# Designing a minibinder for an Arthrobacter MAM domain

The target is a MAM domain-containing protein from Arthrobacter.

Target sequence: MASTTAHTGTGSALLGLASGTEPLGDSSLSQTITIPATGTTTLSFWYQPHSQEDPCTGNACPYDWMEAQVRTTTGTTLGSLFKLCNNNGTWTQLTADLTAYKGQTITLWYNVHLDGSSPADDTWMYLDDITLTNR

Starting binder: QHYTEAEILERAEARFRELLGERAADDPELKRQFLGAYRVAARSAQASDLPLKVEFRDPDYGGEYPLLTNQ

Co-folded model of the target and the binder:
Amino acid sequence: MASTTAHTGTGSALLGLASGTEPLGDSSLSQTITIPATGTTTLSFWYQPHSQEDPCTGNACPYDWMEAQVRTTTGTTLGSLFKLCNNNGTWTQLTADLTAYKGQTITLWYNVHLDGSSPADDTWMYLDDITLTNR
Amino acid sequence: QHYTEAEILERAEARFRELLGERAADDPELKRQFLGAYRVAARSAQASDLPLKVEFRDPDYGGEYPLLTNQ
């Protein structure tokens, strides 16, 4: 049950809660960066989403969810990279072109939102292999 | 100033003990979750041409756990 993905890379980050009573709140990792004024800046990361139940309602995520956003340094959302509430349990790569933010300092925000529901339907996400390149 | 992964993890472990106490430091799962976020961030800084500042927040730990910038 514990993070078997920690054995495959020894480097994955775990956000959210894989067992126990679900708290209310956000479990997040953020990285604040200044995008170069020239070149093409590309973000790449891998994520593995998990939920004990499918917390979606159609296309909506009204309960728990997993997400990544580009934000200002004060926490205002500039863009959504993904938002999921399904539970496919597979490593997925996301790439994003961040060149539109050139010359700006931004925060990359990776999050699992837990609604503290009962019965518990734990939601968690592994993150790994986050890279930022400028060419 | 750039920090290696080992240097970042050493600081993160010291921070873990400071925030969560010596008793929590013997909980390997809690420690692994805490350190995993910093490990991923350290590897990102090493693989990237960009300076990074990393913060970790977890509701079970009661707050934000900022990491030193890799500038």

All structures and outcomes here come from computational predictions of the binding interface, and none has been measured.

## 1. V40Y, K53L, V54W and D60M

This mutant is a poorer predicted binder than the starting design, and the model cannot place it reliably. Val40, on the binder's second helix, originally nestles among the target's Ser12, Ala13, Asp128 and Ile130, where a tyrosine ring may not fit. The other substitutions affect the binder's strand and the loop after it, so the blame could be shared.

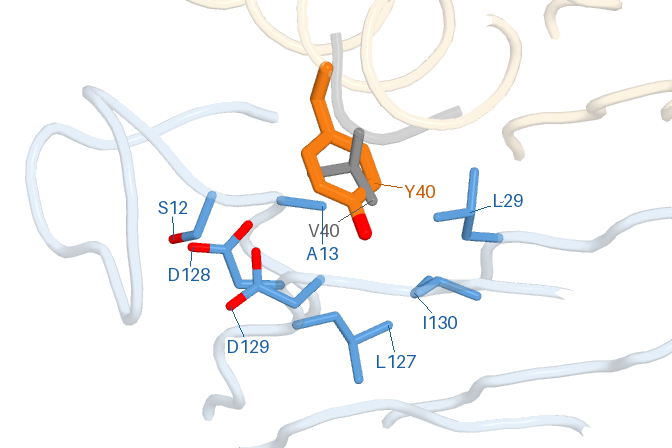
V40Y near target Ser12, Ala13, Asp128 and Ile130, with the old side chain in gray, the new one in orange and target residues in blue. Each close-up shows one of several predicted models, with close polar atoms joined by dashes; the text follows the consensus of the predictions, so the two can differ.

## 2. A41V and S44V

The pair is predicted to be deleterious, leaving the binding arrangement uncertain. In the starting binder, Ser44 hydrogen bonds to the target's Gln31 and the backbone of Ile130, while Ala41 just grazes Gln31. Valine has no hydroxyl to make the serine's bonds, which is a plausible source of the loss.

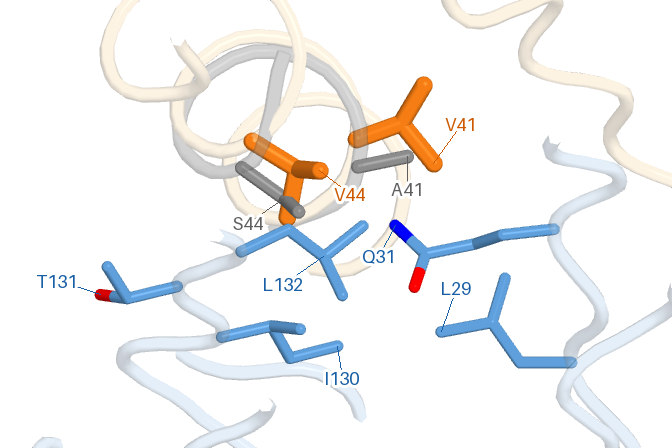
S44V and A41V beside target Leu29, Gln31 and Ile130.

## 3. S48E, L52V, K53L and R57F

This combination ranks worse than the starting design and yields no dependable complex. Binder Ser48 normally hydrogen bonds to the backbone of target Leu132, a job for which a long, charged glutamate may be ill suited. Binder Lys53 and Arg57 pair with target Thr32 and Ser28 through backbone atoms. Their replacements could still do that in principle, so their share of the loss is unclear.

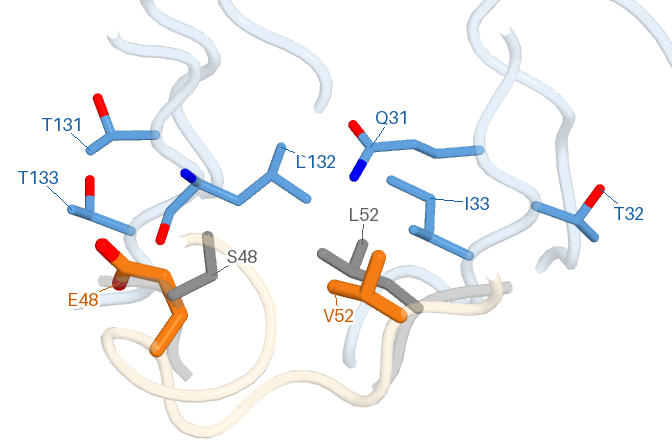
S48E and L52V with target Gln31, Ile33 and Leu132.

## 4. L50R, P51S, K53R and V54I

By the model, this mutant is less likely to bind, and its position on the target is unresolved. Leu50, in the loop between the binder's helix and strand, originally rests against target Pro36 and Leu132. Arginine would bring a charge to that nonpolar patch, and losing Pro51 may loosen the loop. The two strand substitutions are chemically milder.

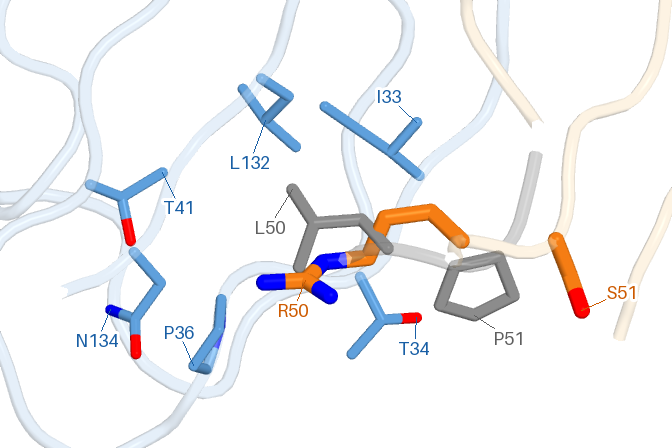
L50R and P51S near target Ile33, Pro36 and Leu132.

## 5. A37V and S44L

These helix substitutions rank worse, with no trustworthy placement, so the starting design remains the best design so far. Binder Ala37 lies at the fringe of target Ala13 and Leu29. At binder position 44, leucine shares valine's inability to hydrogen bond through its side chain, strengthening the suspicion that this site needs a small polar residue.

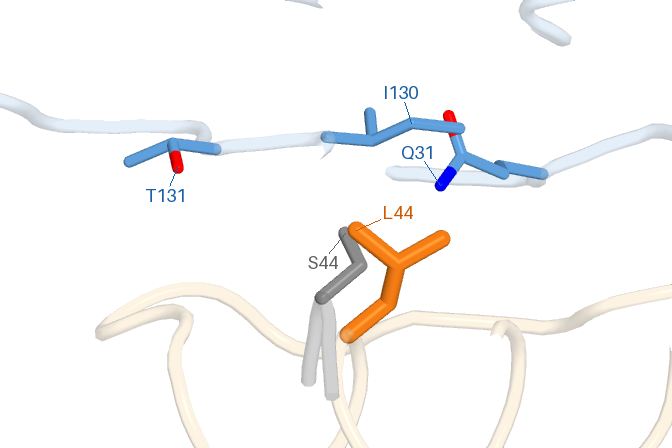
S44L beside target Gln31, Ile130 and Thr131.

## 6. D49G, L52I, E55R and P59S

This mutant is a far better predicted binder. It becomes the best design so far, and all four substitutions carry forward.

Binder Ser59 makes a backbone hydrogen bond with target Asp26, extending the strand pairing. Unlike proline, serine has a backbone NH to offer. Ile52 settles against target Gln31 and Ile33, which leucine only brushed, and Arg55 keeps the backbone bond to target Ser30. Gly49 gives up its predecessor's bond to target Leu132, while the unchanged binder Arg43 gains a salt bridge to target Asp129. Any of these shifts may contribute.

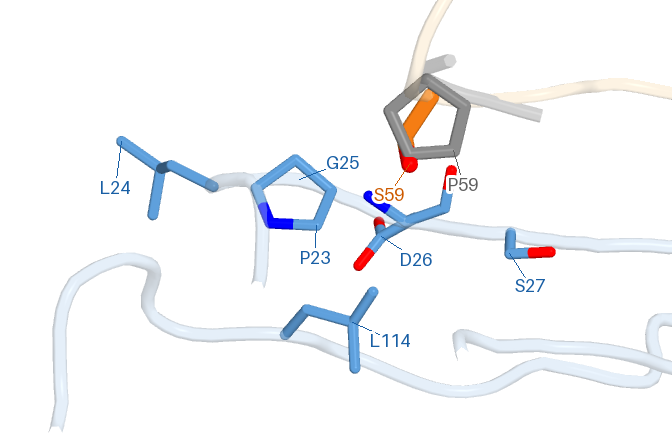
P59S alongside target Gly25, Asp26 and Ser27.

## 7. R57F and Y61F

The pair ranks far worse than mutant 6. Binder Phe57 preserves the backbone bond to target Ser28, and position 61 has no lasting contact before or after. Elsewhere, binder Asp58 gains a hydrogen bond to target Ser27, but the Arg43 salt bridge disappears and binder Arg39 and Ser59 lose contact with target Gly11 and Asp26, respectively. Arginine's positive charge may suit the neighborhood of Asp26 better than a phenyl ring does.

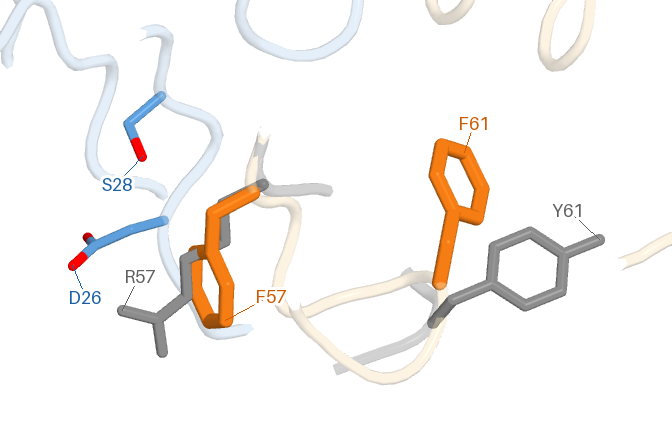
R57F and Y61F with target Asp26 and Ser28.

## 8. G36N, L50V, P51V and F56T

These substitutions are predicted to be strongly deleterious, and the model finds no convincing complex. Binder Gly36 sits close to target Ser12 and Ala13, perhaps with little room for asparagine. Shortening binder Leu50 could weaken its contact with target Pro36. Binder Pro51 and Phe56 touch the target only lightly, although they may help hold the binder in shape.

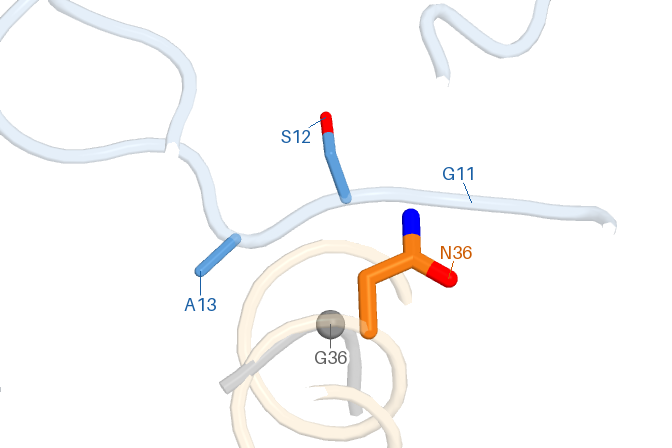
G36N facing target Gly11, Ser12 and Ala13.

## 9. A37W and R57N

This mutant is a much poorer predicted binder, despite making new contacts. Binder Trp37 lies against target Ala13 and hydrogen bonds to the backbone of Leu14, and binder Asn57 stays paired with target Ser28. However, binder Arg43 trades its salt bridge with target Asp129 for a hydrogen bond to Thr10. The bulky ring may shift the helix, though losing Arg57 could matter just as much.

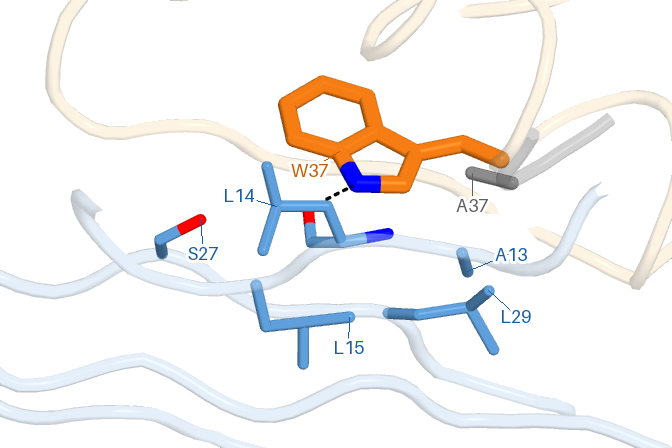
A37W among target Ala13, Leu14, Leu15 and Leu29.

## 10. E29A, R32Y, V40D and R57L

The mutant ranks far worse and cannot be positioned with confidence. In mutant 6, binder Arg32 hydrogen bonds to target Ser12 and leans on Leu14, an arrangement tyrosine may not reproduce. V40D puts a negative charge next to target Asp128, where repulsion is likely. Together with V40Y, this suggests that the site prefers something compact and nonpolar.

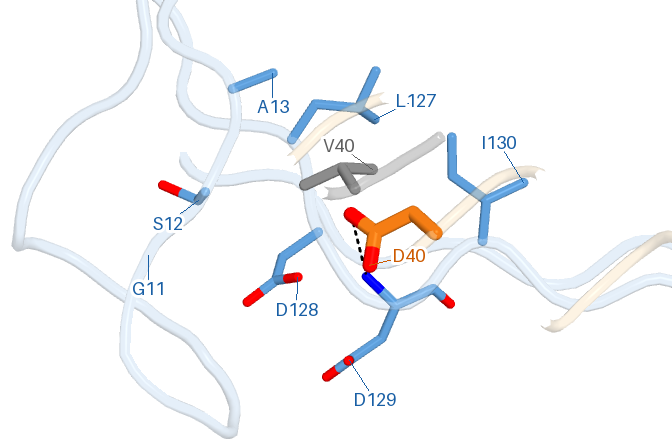
V40D among target Ser12, Ala13, Asp128 and Ile130.

## 11. S48I and S59N

The model makes this mutant much less likely to bind. Binder Ile48 still touches target Leu132 but cannot make serine's hydrogen bond to its backbone. Binder Asn59 lets go of target Gly25 and Asp26, including the backbone bond. Asparagine also has a backbone NH, so that feature alone does not secure the pairing. The loss could arise at either site.

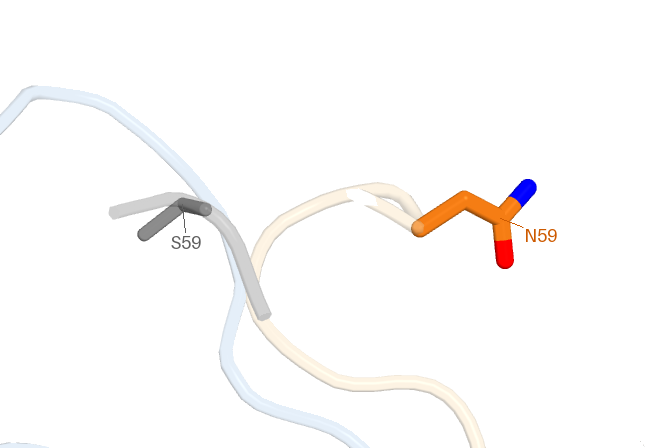
S59N with the old binder laid onto the new pose, and no target residue near enough to draw.

## 12. A37M and P51A

This pair also ranks far worse. Binder Met37 reaches target Ala13, Leu15, Ser28 and Leu29, while Ala51 remains peripheral. Binder Leu50 gains contact with target Ile33, and Ile52 loses Gln31. These contacts do not readily explain so large a drop. Still, valine, tryptophan and methionine at binder position 37 all appear in poorer mutants, hinting that it should stay small.

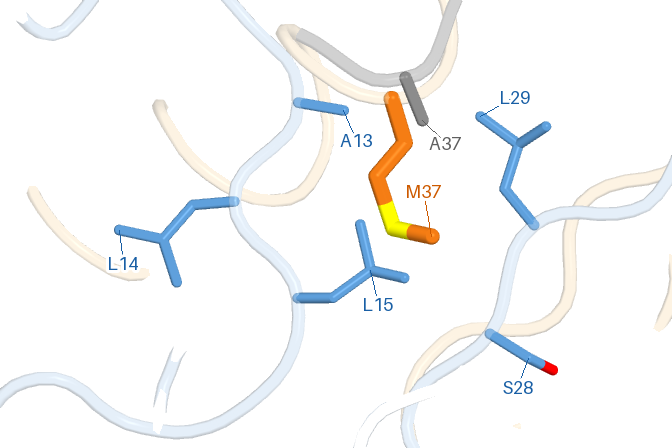
A37M near target Ala13, Leu15, Ser28 and Leu29.

## 13. E5K, S48P, P51Q and R55M

The predicted effect is strongly deleterious, with no reliable binding arrangement. Proline at binder position 48 removes the hydroxyl that bonds to target Leu132 and may distort the end of the helix. Binder Glu5 and Pro51 have only marginal contacts to lose. Arg55 pairs with target Ser30 through its backbone, so methionine's effect there is hard to judge.

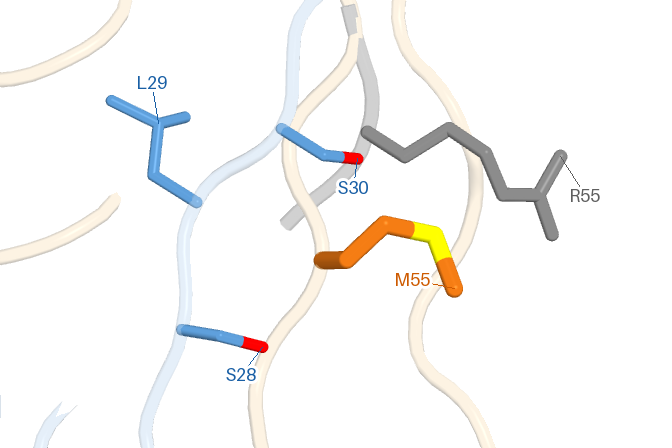
R55M near target Ser28, Leu29 and Ser30, with the mutant laid onto the earlier design's pose.

## 14. R43K, V54R, R55K and D60Y

This mutant is a poorer predicted binder than mutant 6. Binder Lys43 keeps the positive charge but loses both the salt bridge to target Asp129 and the hydrogen bond to the backbone of Thr8. Arginine's longer reach and broad guanidinium group may be needed to span them. On the binder's strand, Arg54 stays peripheral and Lys55 remains paired with target Ser30. New contacts, including binder Tyr60 against target Leu17, apparently do not compensate.

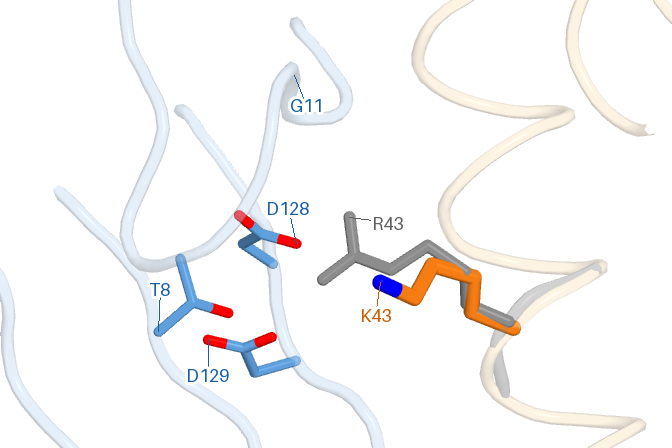
R43K with target Thr8, Asp128 and Asp129.

## 15. G36A, R39Q, R43A and D60R

The combination ranks worse. Binder Ala43 cannot reach target Thr8 or Asp129, and Gln39 only skims target Thr10, whereas Arg39 lay against Gly11. Binder Ala36 and Arg60 make only faint contacts, and Ser59 slips away from target Asp26. Removing both arginines probably weakens the helix's hold on this partly acidic surface.

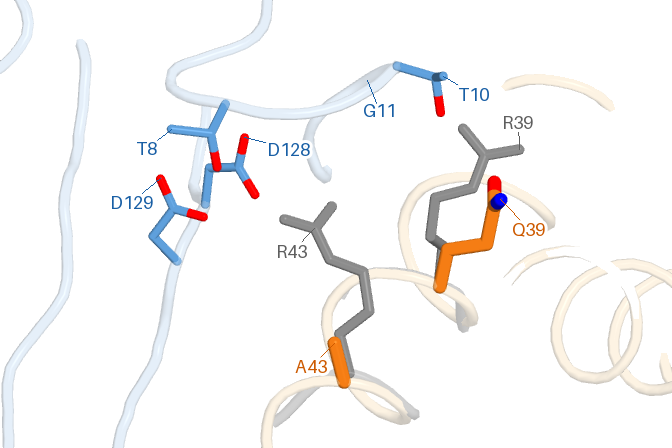
R39Q and R43A near target Thr8, Thr10, Gly11 and Asp129.

## 16. I52V, R57F, Y61F and Q71N

This mutant is a far poorer predicted binder, and its placement is uncertain. It repeats the substitutions of mutant 7, which already cause a large drop by themselves. In addition, valine shortens the binder side chain that rests on target Gln31 and Ile33. Gln71, at the binder's tail, has no persistent contact to lose.

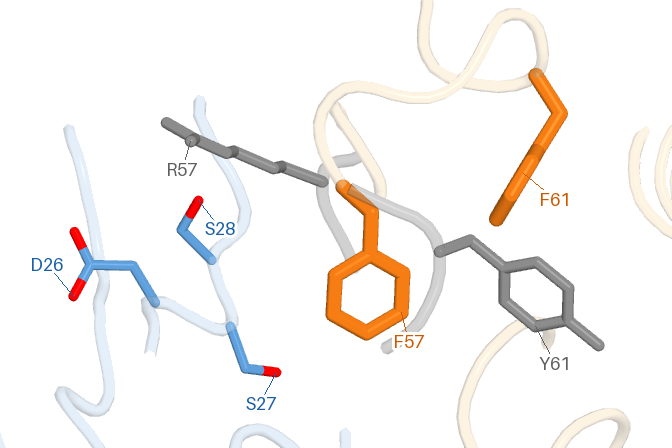
R57F and Y61F near target Asp26, Ser27 and Ser28, with the mutant laid onto the earlier design's pose.

## 17. R43Q, S44M, F56Y and R57Y

These substitutions rank far worse and leave no dependable pose, so mutant 6 remains the best design so far. In the binder, glutamine cannot replace Arg43's salt bridge to target Asp129, and methionine lacks Ser44's hydroxyl. Position 57 again loses its charge. With so many suspects, little can be inferred about tyrosine at position 56.

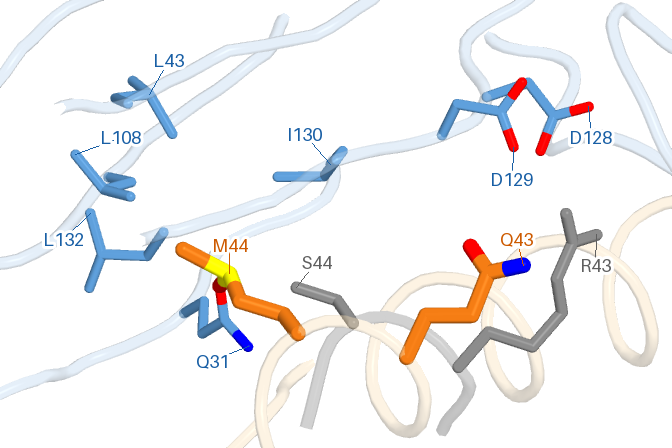
S44M and R43Q with target Gln31, Asp129 and Ile130.

## 18. F56W and D58F

This pair is predicted to be strongly beneficial, and both substitutions are kept. Binder Trp56 lies against target Leu29, whereas phenylalanine only grazed Ser28, so the larger ring may cover that nonpolar side chain better. Binder Phe58 makes little contact, but the substitution removes a negative charge near target Asp26.

The strand's end also rearranges. Binder Ser59 loses its backbone bond to target Asp26, while Arg57 now rests against Asp26 and Asp60 meets target Leu24. On the helix, Arg39 gains target Thr10 and Gln33 loses a hydrogen bond to target Leu14. Neither substitution is tested alone, so the credit cannot be divided.

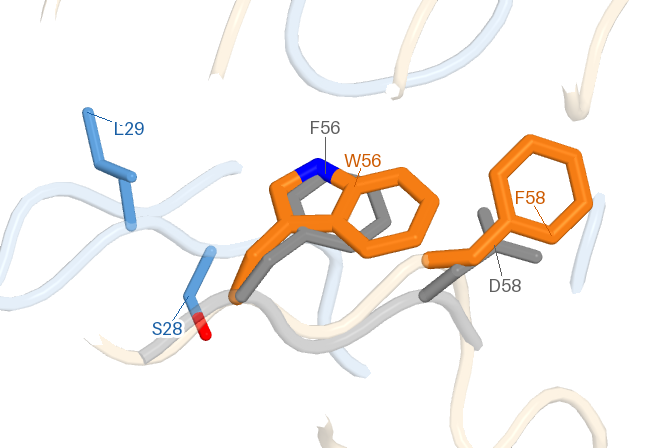
F56W and D58F with target Ser28 and Leu29.

## What this target wants

Mutant 18 is the best design overall. It ranks far above the start, has a confidently predicted interface, and carries D49G, L52I, E55R, F56W, D58F and P59S.

Final binder: QHYTEAEILERAEARFRELLGERAADDPELKRQFLGAYRVAARSAQASGLPIKVRWRFSDYGGEYPLLTNQ

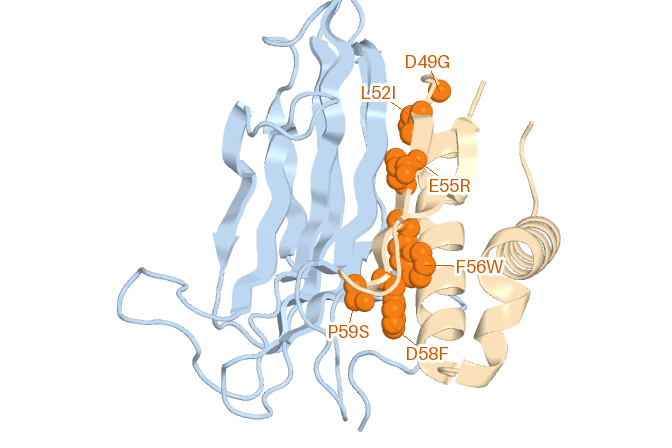
The whole final complex, with the target in pale blue, the binder in pale orange and side chains that differ from the start as orange spheres.

The predictions favor a binder that pairs a strand with the target and lays a helix beside it. Binder Lys53, Arg55 and Arg57 make backbone bonds to target Thr32, Ser30 and Ser28, and Asp60 continues the pairing at Leu24, despite lying near the like-charged Asp26. Nonpolar binder side chains support the strand: Leu50 on target Pro36, Ile52 on Gln31 and Ile33, and Val54 and Trp56 on Leu29.

On the binder's helix, the model favors compact, nonpolar Val40 and small hydroxyl side chains at 44 and 48, which bond to target Gln31 and the backbones of Ile130 and Leu132. It also favors arginine at 39, against target Thr10 and Gly11, and at 43, for the salt bridge to Asp129.

The predictions argue against enlarging binder Ala37, putting bulk or negative charge at 40, swapping Ser44 or Ser48 for nonpolar residues, and replacing Arg43, Pro51 or Arg57. Because every mutant combines substitutions, these preferences are inferences from recurring patterns.